# Designing a nanobody against a Mesorhizobium short-chain dehydrogenase

The target is a short-chain dehydrogenase from an unclassified Mesorhizobium.

Target sequence: MTDPEKKSVVVTGAAGGMGQAICKKFVANGYFFIAGDANAARLIDSIGELNRSGQNAVAKPGDLRSKAYCEDLIDEAIGLTRAAGRPG

Starting nanobody binder (each chain is numbered sequentially): QVQLVESGGGSVQAGGSLRLSCAASGVFSRFSLIGWFRQAPGKQREFVAAIMRDGKNAYYADSVKGRFTITRDNAKNTMYLQMDSLKPEDTAVYYCNAQSTSRYGYPYSYWGQGTQVTVSS

Predicted structure:
Amino acid sequence: MTDPEKKSVVVTGAAGGMGQAICKKFVANGYFFIAGDANAARLIDSIGELNRSGQNAVAKPGDLRSKAYCEDLIDEAIGLTRAAGRPG
Amino acid sequence: QVQLVESGGGSVQAGGSLRLSCAASGVFSRFSLIGWFRQAPGKQREFVAAIMRDGKNAYYADSVKGRFTITRDNAKNTMYLQMDSLKPEDTAVYYCNAQSTSRYGYPYSYWGQGTQVTVSS
Repeated sequence: MTDPEKKSVVVTGAAGGMGQAICKKFVANGYFFIAGDANAARLIDSIGELNRSGQNAVAKPGDLRSKAYCEDLIDEAIGLTRAAGRPG
Repeated sequence: QVQLVESGGGSVQAGGSLRLSCAASGVFSRFSLIGWFRQAPGKQREFVAAIMRDGKNAYYADSVKGRFTITRDNAKNTMYLQMDSLKPEDTAVYYCNAQSTSRYGYPYSYWGQGTQVTVSS
């Protein structure tokens, strides 16, 4: 069940050791998050394990040096907030 | 609402090949990332391969690189995993997974029921 007041976050470096710990904590606390990392295979593997229900996260691989990727990452997180808060 | 159905699993001897398919009941092209995970008895579900919406960016677990090839056909709402040079350690239930973008709402991720692959030495 989605809580309409829950906030979404962006976690960069999500496939790294610290990033995985952060994502695990967000899952444990019911946050919705977009997980970004340039190491696509490691990112997809870790998020798949954490997000078995399909309700907490979206894995979005890419290079943080790309302006388009960074903008898309933020736009996706904003969309999660809107979807959780209000359908029209 | 969206259903993912795997097919093509079975038993083969080591060195053999199988081709898995995952068909979706919904509009497949809205899934930004689709792929395969697998789970052997007593192990955690692990990533195998994934492919982006554009069909050009594919990612593989190190254990399968060079042996497995993922493709997607958005028009047919189907993705494929070609598995060559199969090894006993590839034995697992293989699950199709699809992630939607936030613009399509919940759930953000869908899983199939799984198809068994067994590789005998």

All structures and outcomes here are computational predictions, not measurements.

## The length of CDR3

Candidate 1. Does Q99L+T101Y+S102I+Y106L give stronger predicted binding than the starting design?

Result: No, predicted binding is far weaker. In the starting binder, Q99 hydrogen-bonds to the backbone of target A59, S102 bonds to target E76, and Y106 rests against target F32 and Q55. The candidate cannot be placed reliably. Losing polar side chains may contribute, and the start remains the working design.

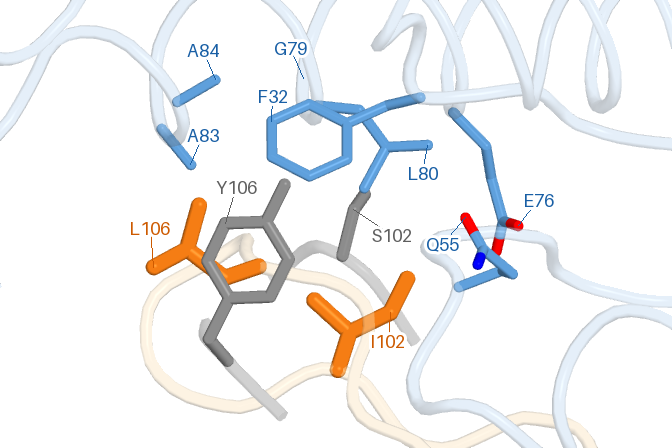
S102I and Y106L near target F32, Q55, E76 and L80, with old side chains gray, new ones orange and target residues blue. The close-ups each come from a single predicted structure, whose polar contacts are dashed; the text follows the consensus of the predictions, so the two can differ.

Candidate 2. Does P107I+S109V undermine the working design's predicted binding?

Result: No, it improves the prediction greatly. Binder P107 and S109 only graze the target. In a shifted pose, I107 nestles against target F32, Q55, A57, V58 and L80, while V109 meets target N51 and Q55, bonding to the latter through its backbone. Covering this largely hydrophobic patch plausibly outweighs some packing lost at binder Q99 and Y106. Both mutations enter the working design.

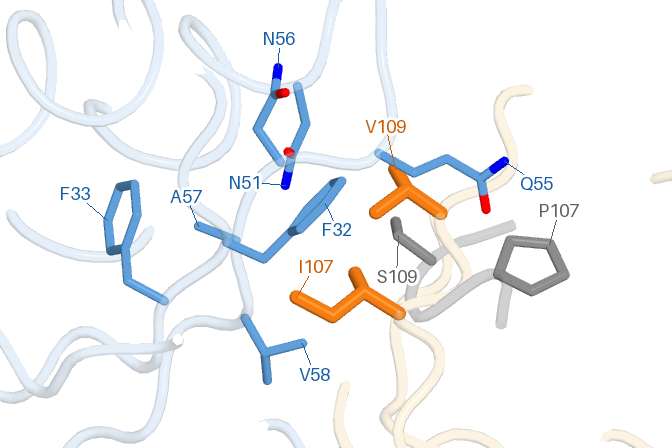
P107I and S109V with target F32, N51, Q55, A57 and V58.

Candidate 3. How does predicted affinity change with S100E+T101S+Y106G+Y108R?

Result: Predicted affinity rises. Binder S101 gives up threonine's packing but keeps its hydrogen bond to target E76, and neighboring S102 gains bonds to that glutamate. Binder G106 trades slight contact with target L80 for a backbone bond to target G79, while positions 100 and 108 stay peripheral. Smaller side chains may help the loop settle against the helix. All four mutations are carried forward.

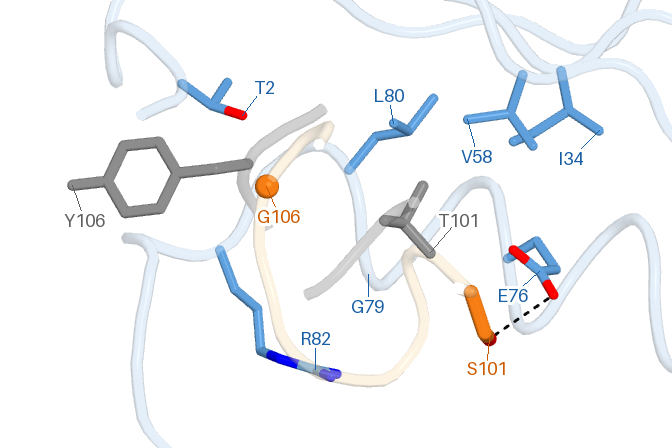
T101S and Y106G with target V58, E76, G79 and L80.

## Around the tip of CDR3

Candidate 4. Your budget covers only predicted improvements. Does Y104G+G106Q qualify?

Result: It does not; predicted binding is about level. Binder position 104 makes little contact either way. Q106 loses the backbone bond to target G79, while binder R103 gains packing against target E76 but nears the like-charged target K60. These changes may offset one another, or each may matter little. The working design stands.

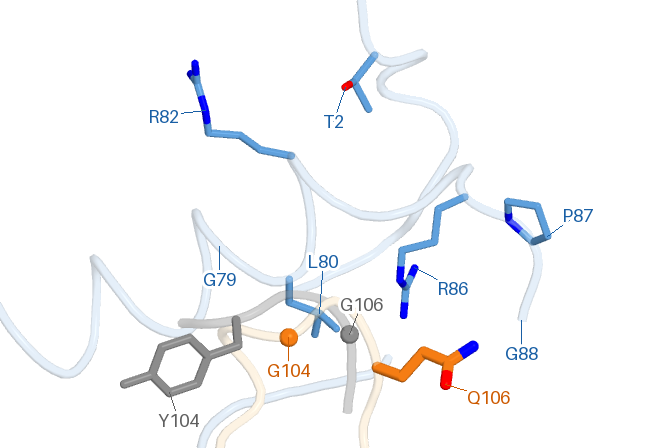
G106Q and Y104G beside target G79, L80, R82 and G88.

Candidate 5. Is Q99M+R103W worth making?

Result: Probably not; binding is predicted to fall sharply. Binder Q99 bonds to the backbone of target A59, and binder R103 forms a salt bridge with target D72. Methionine's side chain cannot donate that hydrogen bond and tryptophan has no charge, so either could be responsible. No dependable pose emerges, and neither is kept.

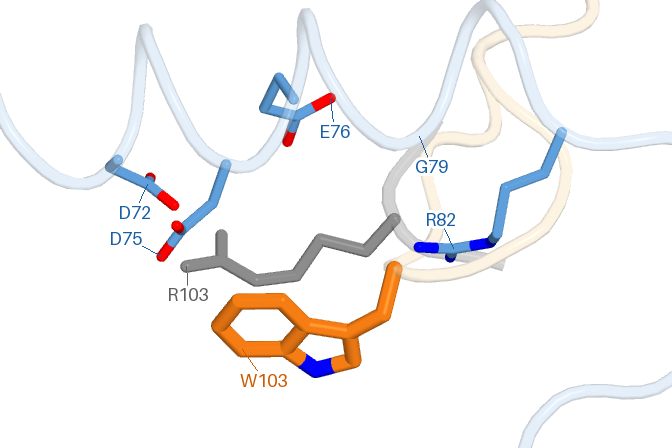
R103W, laid onto the earlier design's pose, near target D72, E76 and R82.

Candidate 6. Does G105L+I107K compromise predicted binding?

Result: Yes, predicted binding drops. Binder I107 lies across the patch around target F32, V58 and L80, whereas K107 only brushes target Q55. Position 105 has marginal contact before and after. A charged side chain probably suits this patch poorly, though leucine may share the blame. The pair is dropped.

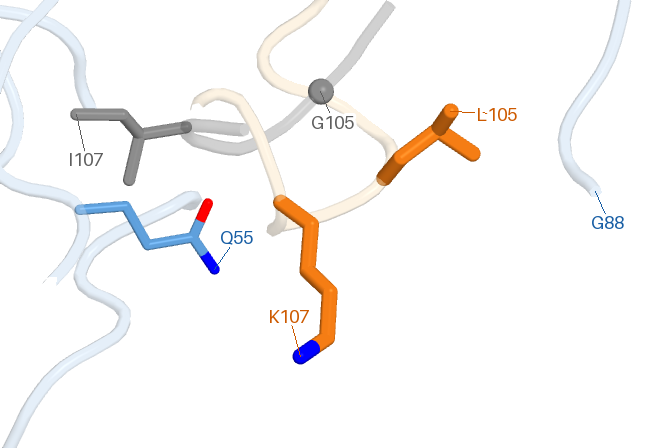
I107K and G105L near target Q55 and G88, with the old binder laid onto the new pose.

Candidate 7. Is R30Y+S102N expected to bind more strongly than the working design?

Result: No, predicted binding weakens. Binder position 30 makes no lasting contact with either side chain. N102 bonds to the backbones of target E76 and L80 but lacks serine's other bonds to E76, and binder I107 loses contact with target N56. Serine seems the better fit here, and the working design is unchanged.

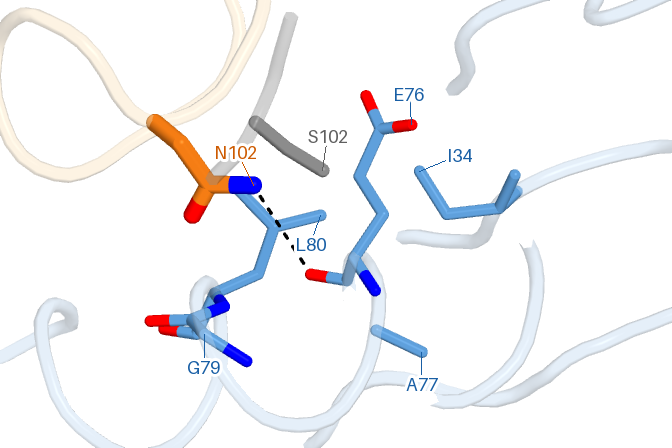
S102N with target E76, G79 and L80.

Candidate 8. Does R30Y+R103Y+G105E+I107A undermine the modelled interaction?

Result: Yes, predicted binding suffers severely. Y103 cannot reproduce binder R103's salt bridge to target D72, and alanine offers much less surface than I107 to target F32, V58 and L80. With no trustworthy pose, these explanations remain inferences. None of the mutations is retained.

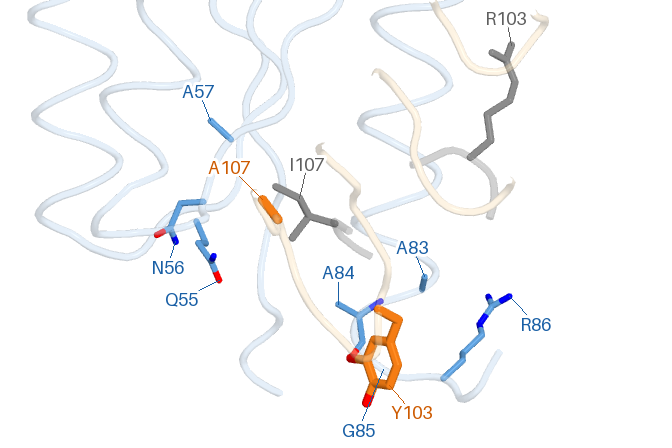
I107A and R103Y near target Q55, N56, A57 and A83.

Candidate 9. What happens to predicted affinity with S102T+R103F?

Result: Predicted affinity falls steeply. The hydrogen bonds from binder position 102 to target E76 disappear, as do the links from position 103 to target D72 and R82. Both new residues merely skim target A83, and binder V109 loses its bond to target Q55. Added branching, lost charge or both may unseat the loop. The pair is discarded.

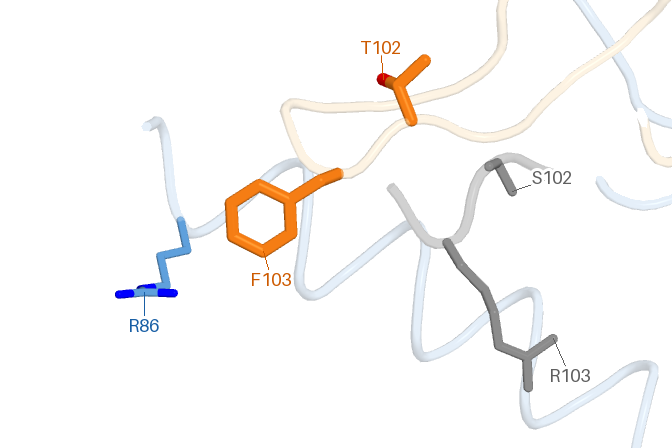
S102T and R103F near target R86, with the old binder laid onto the new pose.

Candidate 10. If only predicted gains earn a place, does R103K+G105Q qualify?

Result: It does not; predicted binding goes down. Binder K103 keeps the positive charge yet loses the salt bridge to target D72 and the backbone bond to target R82. Q105 stays marginal, and binder S102 loses its bonds to target E76. Arginine's reach or glycine's flexibility may be needed, so both stay.

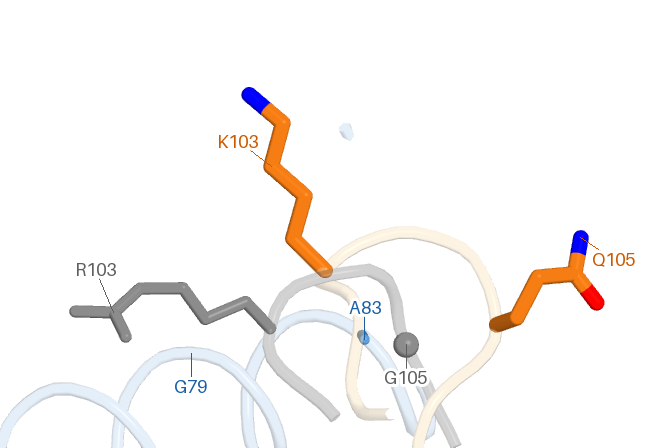
R103K and G105Q near target G79 and A83, with the old binder laid onto the new pose.

Candidate 11. Would R30M+G105Y be worthwhile?

Result: Probably not; weaker binding is expected. Neither new residue holds a contact with the target, and the old ones make little or none. Yet binder S102 again loses its bonds to target E76, even as S101 gains packing. This suggests that G105 supports the loop's shape. The working design stands.

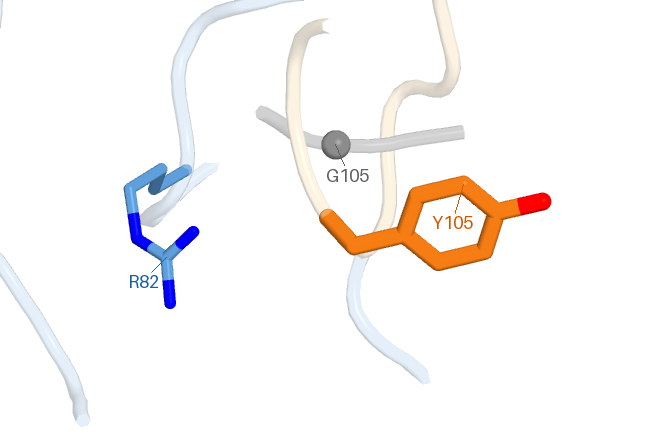
G105Y near target R82, with the old binder laid onto the new pose.

## The flanks of CDR3 and neighboring CDR1

Candidate 12. Is predicted binding compromised by L33P+Q99F+S102T+G105D?

Result: Yes, the predicted loss is large. In the working design, binder L33 leans on target I44, while Q99 and S102 bond to target A59 and E76. Proline may distort the backbone, and phenylalanine lacks glutamine's polar amide. The candidate has no reliable placement to show which matters, and it is set aside.

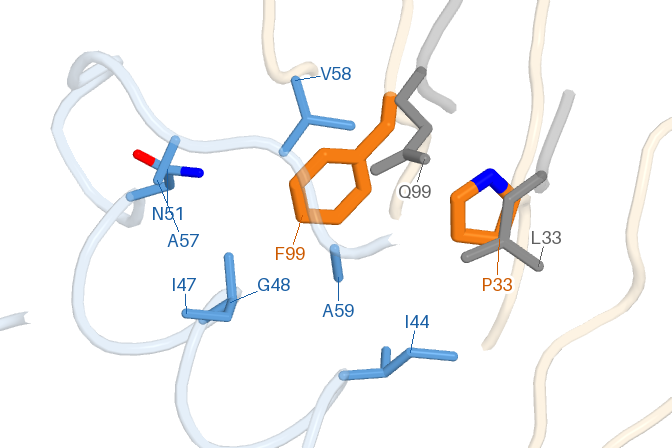
Q99F and L33P with target I44, V58 and A59.

Candidate 13. Does S102D+I107V bring stronger predicted binding?

Result: No, predicted binding weakens greatly. Binder D102 loses serine's bonds to target E76, perhaps because the two acids repel. The shorter V107 still reaches target Q55, V58 and L80 but no longer F32, N56 or A57, and binder W111 loses its packing against target G48. Neither mutation is kept.

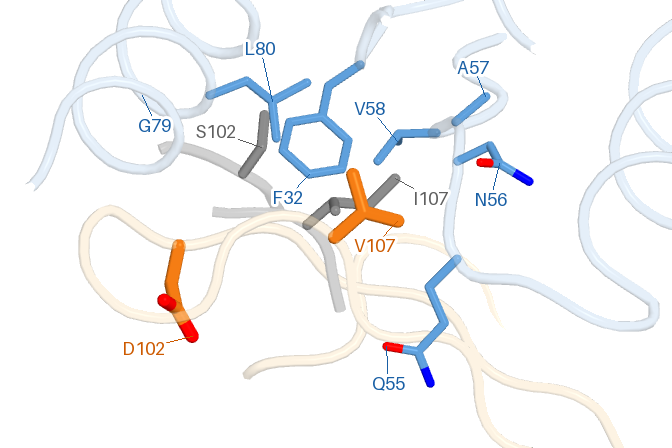
I107V and S102D with target F32, Q55, V58, G79 and L80.

Candidate 14. Does G105F+R108Y undercut the working design's predicted hold on the target?

Result: Yes, predicted binding declines. Both binder positions touch the target only lightly before and after. Binder S101 gains packing, but S102 loses its bonds to target E76, again consistent with a loop that depends on G105. The working design is unchanged.

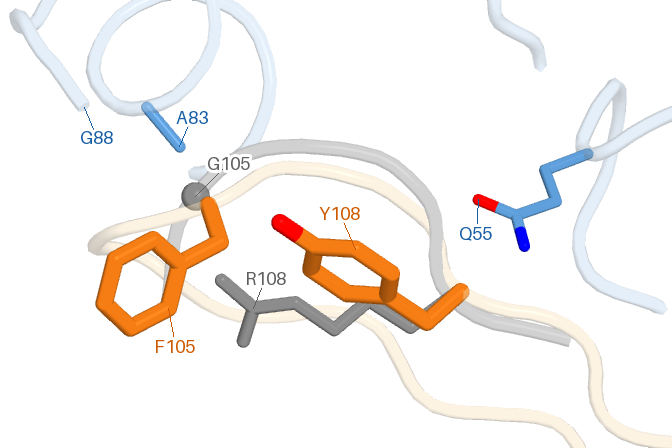
G105F and R108Y near target Q55, A83 and G88, with the old binder laid onto the new pose.

Candidate 15. How does predicted affinity respond to E100D+Y104F+G106N+V109P?

Result: Predicted affinity falls a long way. The pose shifts, and binder F104 gains packing against target F32 and L80, while D100 and N106 make no stable contact. Binder positions 106 and 109 lose their backbone bonds to target G79 and Q55, and S102 loses bonds to target E76. Proline's lack of a backbone NH may contribute. Nothing is carried forward.

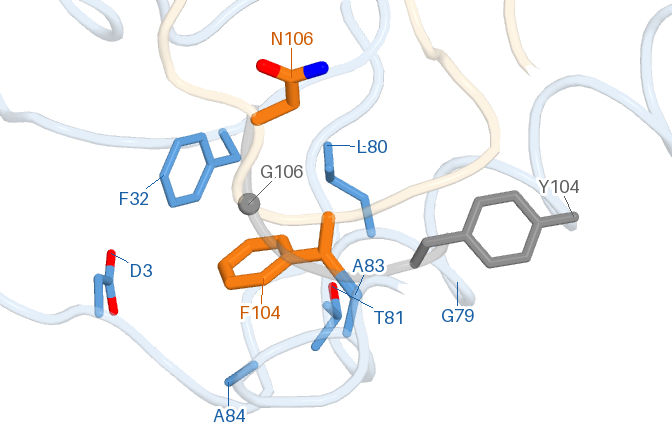
Y104F and G106N near target F32, G79 and L80, with the old binder laid onto the new pose.

## CDR2 alongside CDR3

Candidate 16. Does Y59F+Q99E+S101L+G105E merit a budget reserved for predicted gains?

Result: It does not; predicted binding is much lower. Binder F59 keeps tyrosine's contacts with target A40, I44 and P61. E99 still bonds to target A59 but loses its packing on V58. L101 replaces a hydrogen bond to target E76 with packing, and binder S102 loses its bonds there too. The damage probably lies in CDR3, and the set is dropped.

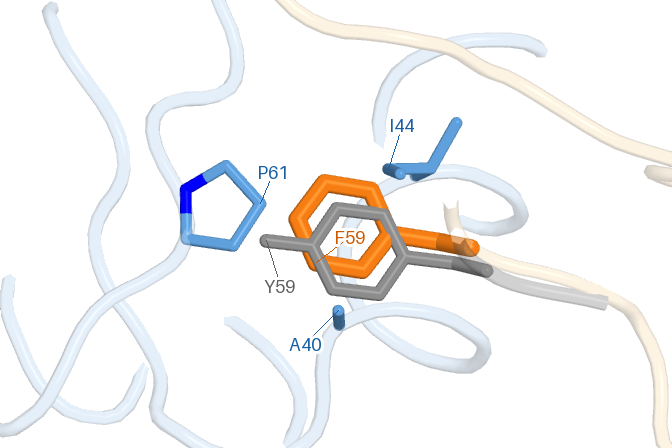
Y59F with target A40, I44 and P61.

Candidate 17. Is R30A+Y59A+Y104Q+I107S worth pursuing?

Result: Probably not; a large loss of binding is predicted. Binder R30 and Y104 contribute little contact, but Y59 and I107 each cover a largely nonpolar target patch. Shrinking both plausibly removes important packing, although no credible pose is available to check. The working design stands.

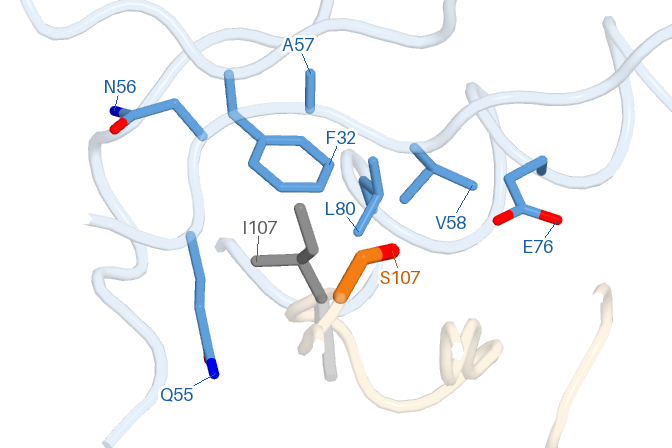
I107S with target F32, Q55, V58 and L80.

Candidate 18. Does Y59L+Y104K compromise binding in the prediction?

Result: Yes, predicted binding is far weaker. Leucine may not reproduce the flat surface that binder Y59 offers target A40, I44 and P61. Lysine also adds positive charge where binder Y104 grazes target R82. The pose is too uncertain to distinguish these possibilities, and neither mutation is kept.

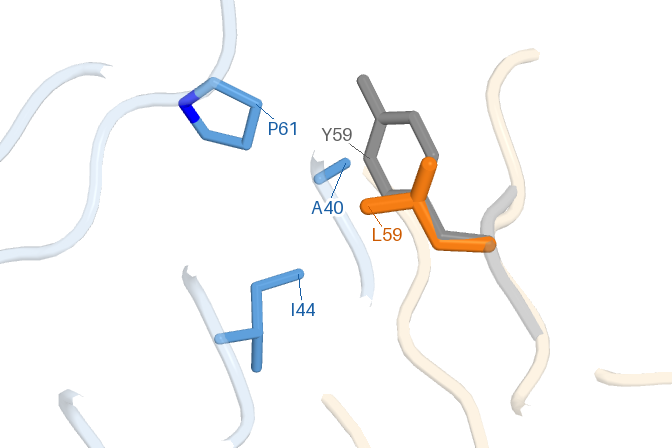
Y59L, laid onto the earlier design's pose, with target A40, I44 and P61.

## The whole interface

The best design is candidate 3, which carries S100E+T101S+Y106G+P107I+Y108R+S109V relative to the start. Its predicted binding is far better than the starting design's, and its interface is modelled with moderate confidence.

Final sequence: QVQLVESGGGSVQAGGSLRLSCAASGVFSRFSLIGWFRQAPGKQREFVAAIMRDGKNAYYADSVKGRFTITRDNAKNTMYLQMDSLKPEDTAVYYCNAQESSRYGGIRVYWGQGTQVTVSS

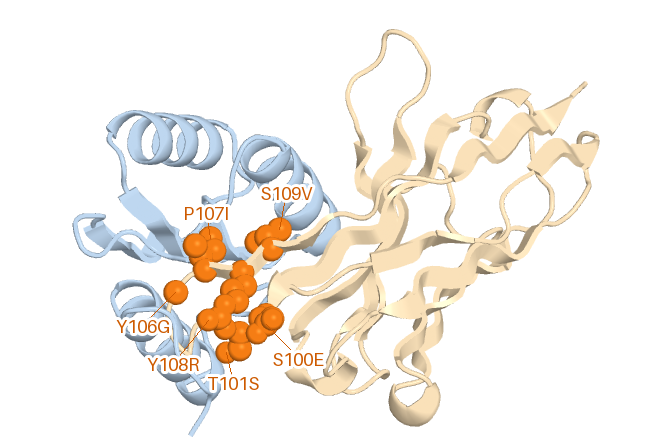
The final complex, with the target pale blue, the binder pale orange and side chains that differ from the start as orange spheres.

Because every candidate combines mutations, preferences at single positions are inferred. The predictions favor a substantial hydrophobic side chain, isoleucine here, at binder position 107 against target F32, V58 and L80, with V109 bonding through its backbone to target Q55. They also favor small polar S101 and S102 facing target E76, R103 pairing with target D72, and a flexible G105. Binder G106 bonds to target G79 but appears replaceable.

Elsewhere, the favored design keeps Q99 against target V58 and A59, and an aromatic ring at binder position 59, which joins binder L33, F37 and F47 around target I44.

The predictions argue against shrinking or charging binder position 107, replacing S102 or R103 even conservatively, adding a side chain at 105, and putting proline at 33 or 109. Extra packing is no sure gain: every candidate that gains it while losing S102's hydrogen bonds to target E76 from the final design is predicted to bind more weakly.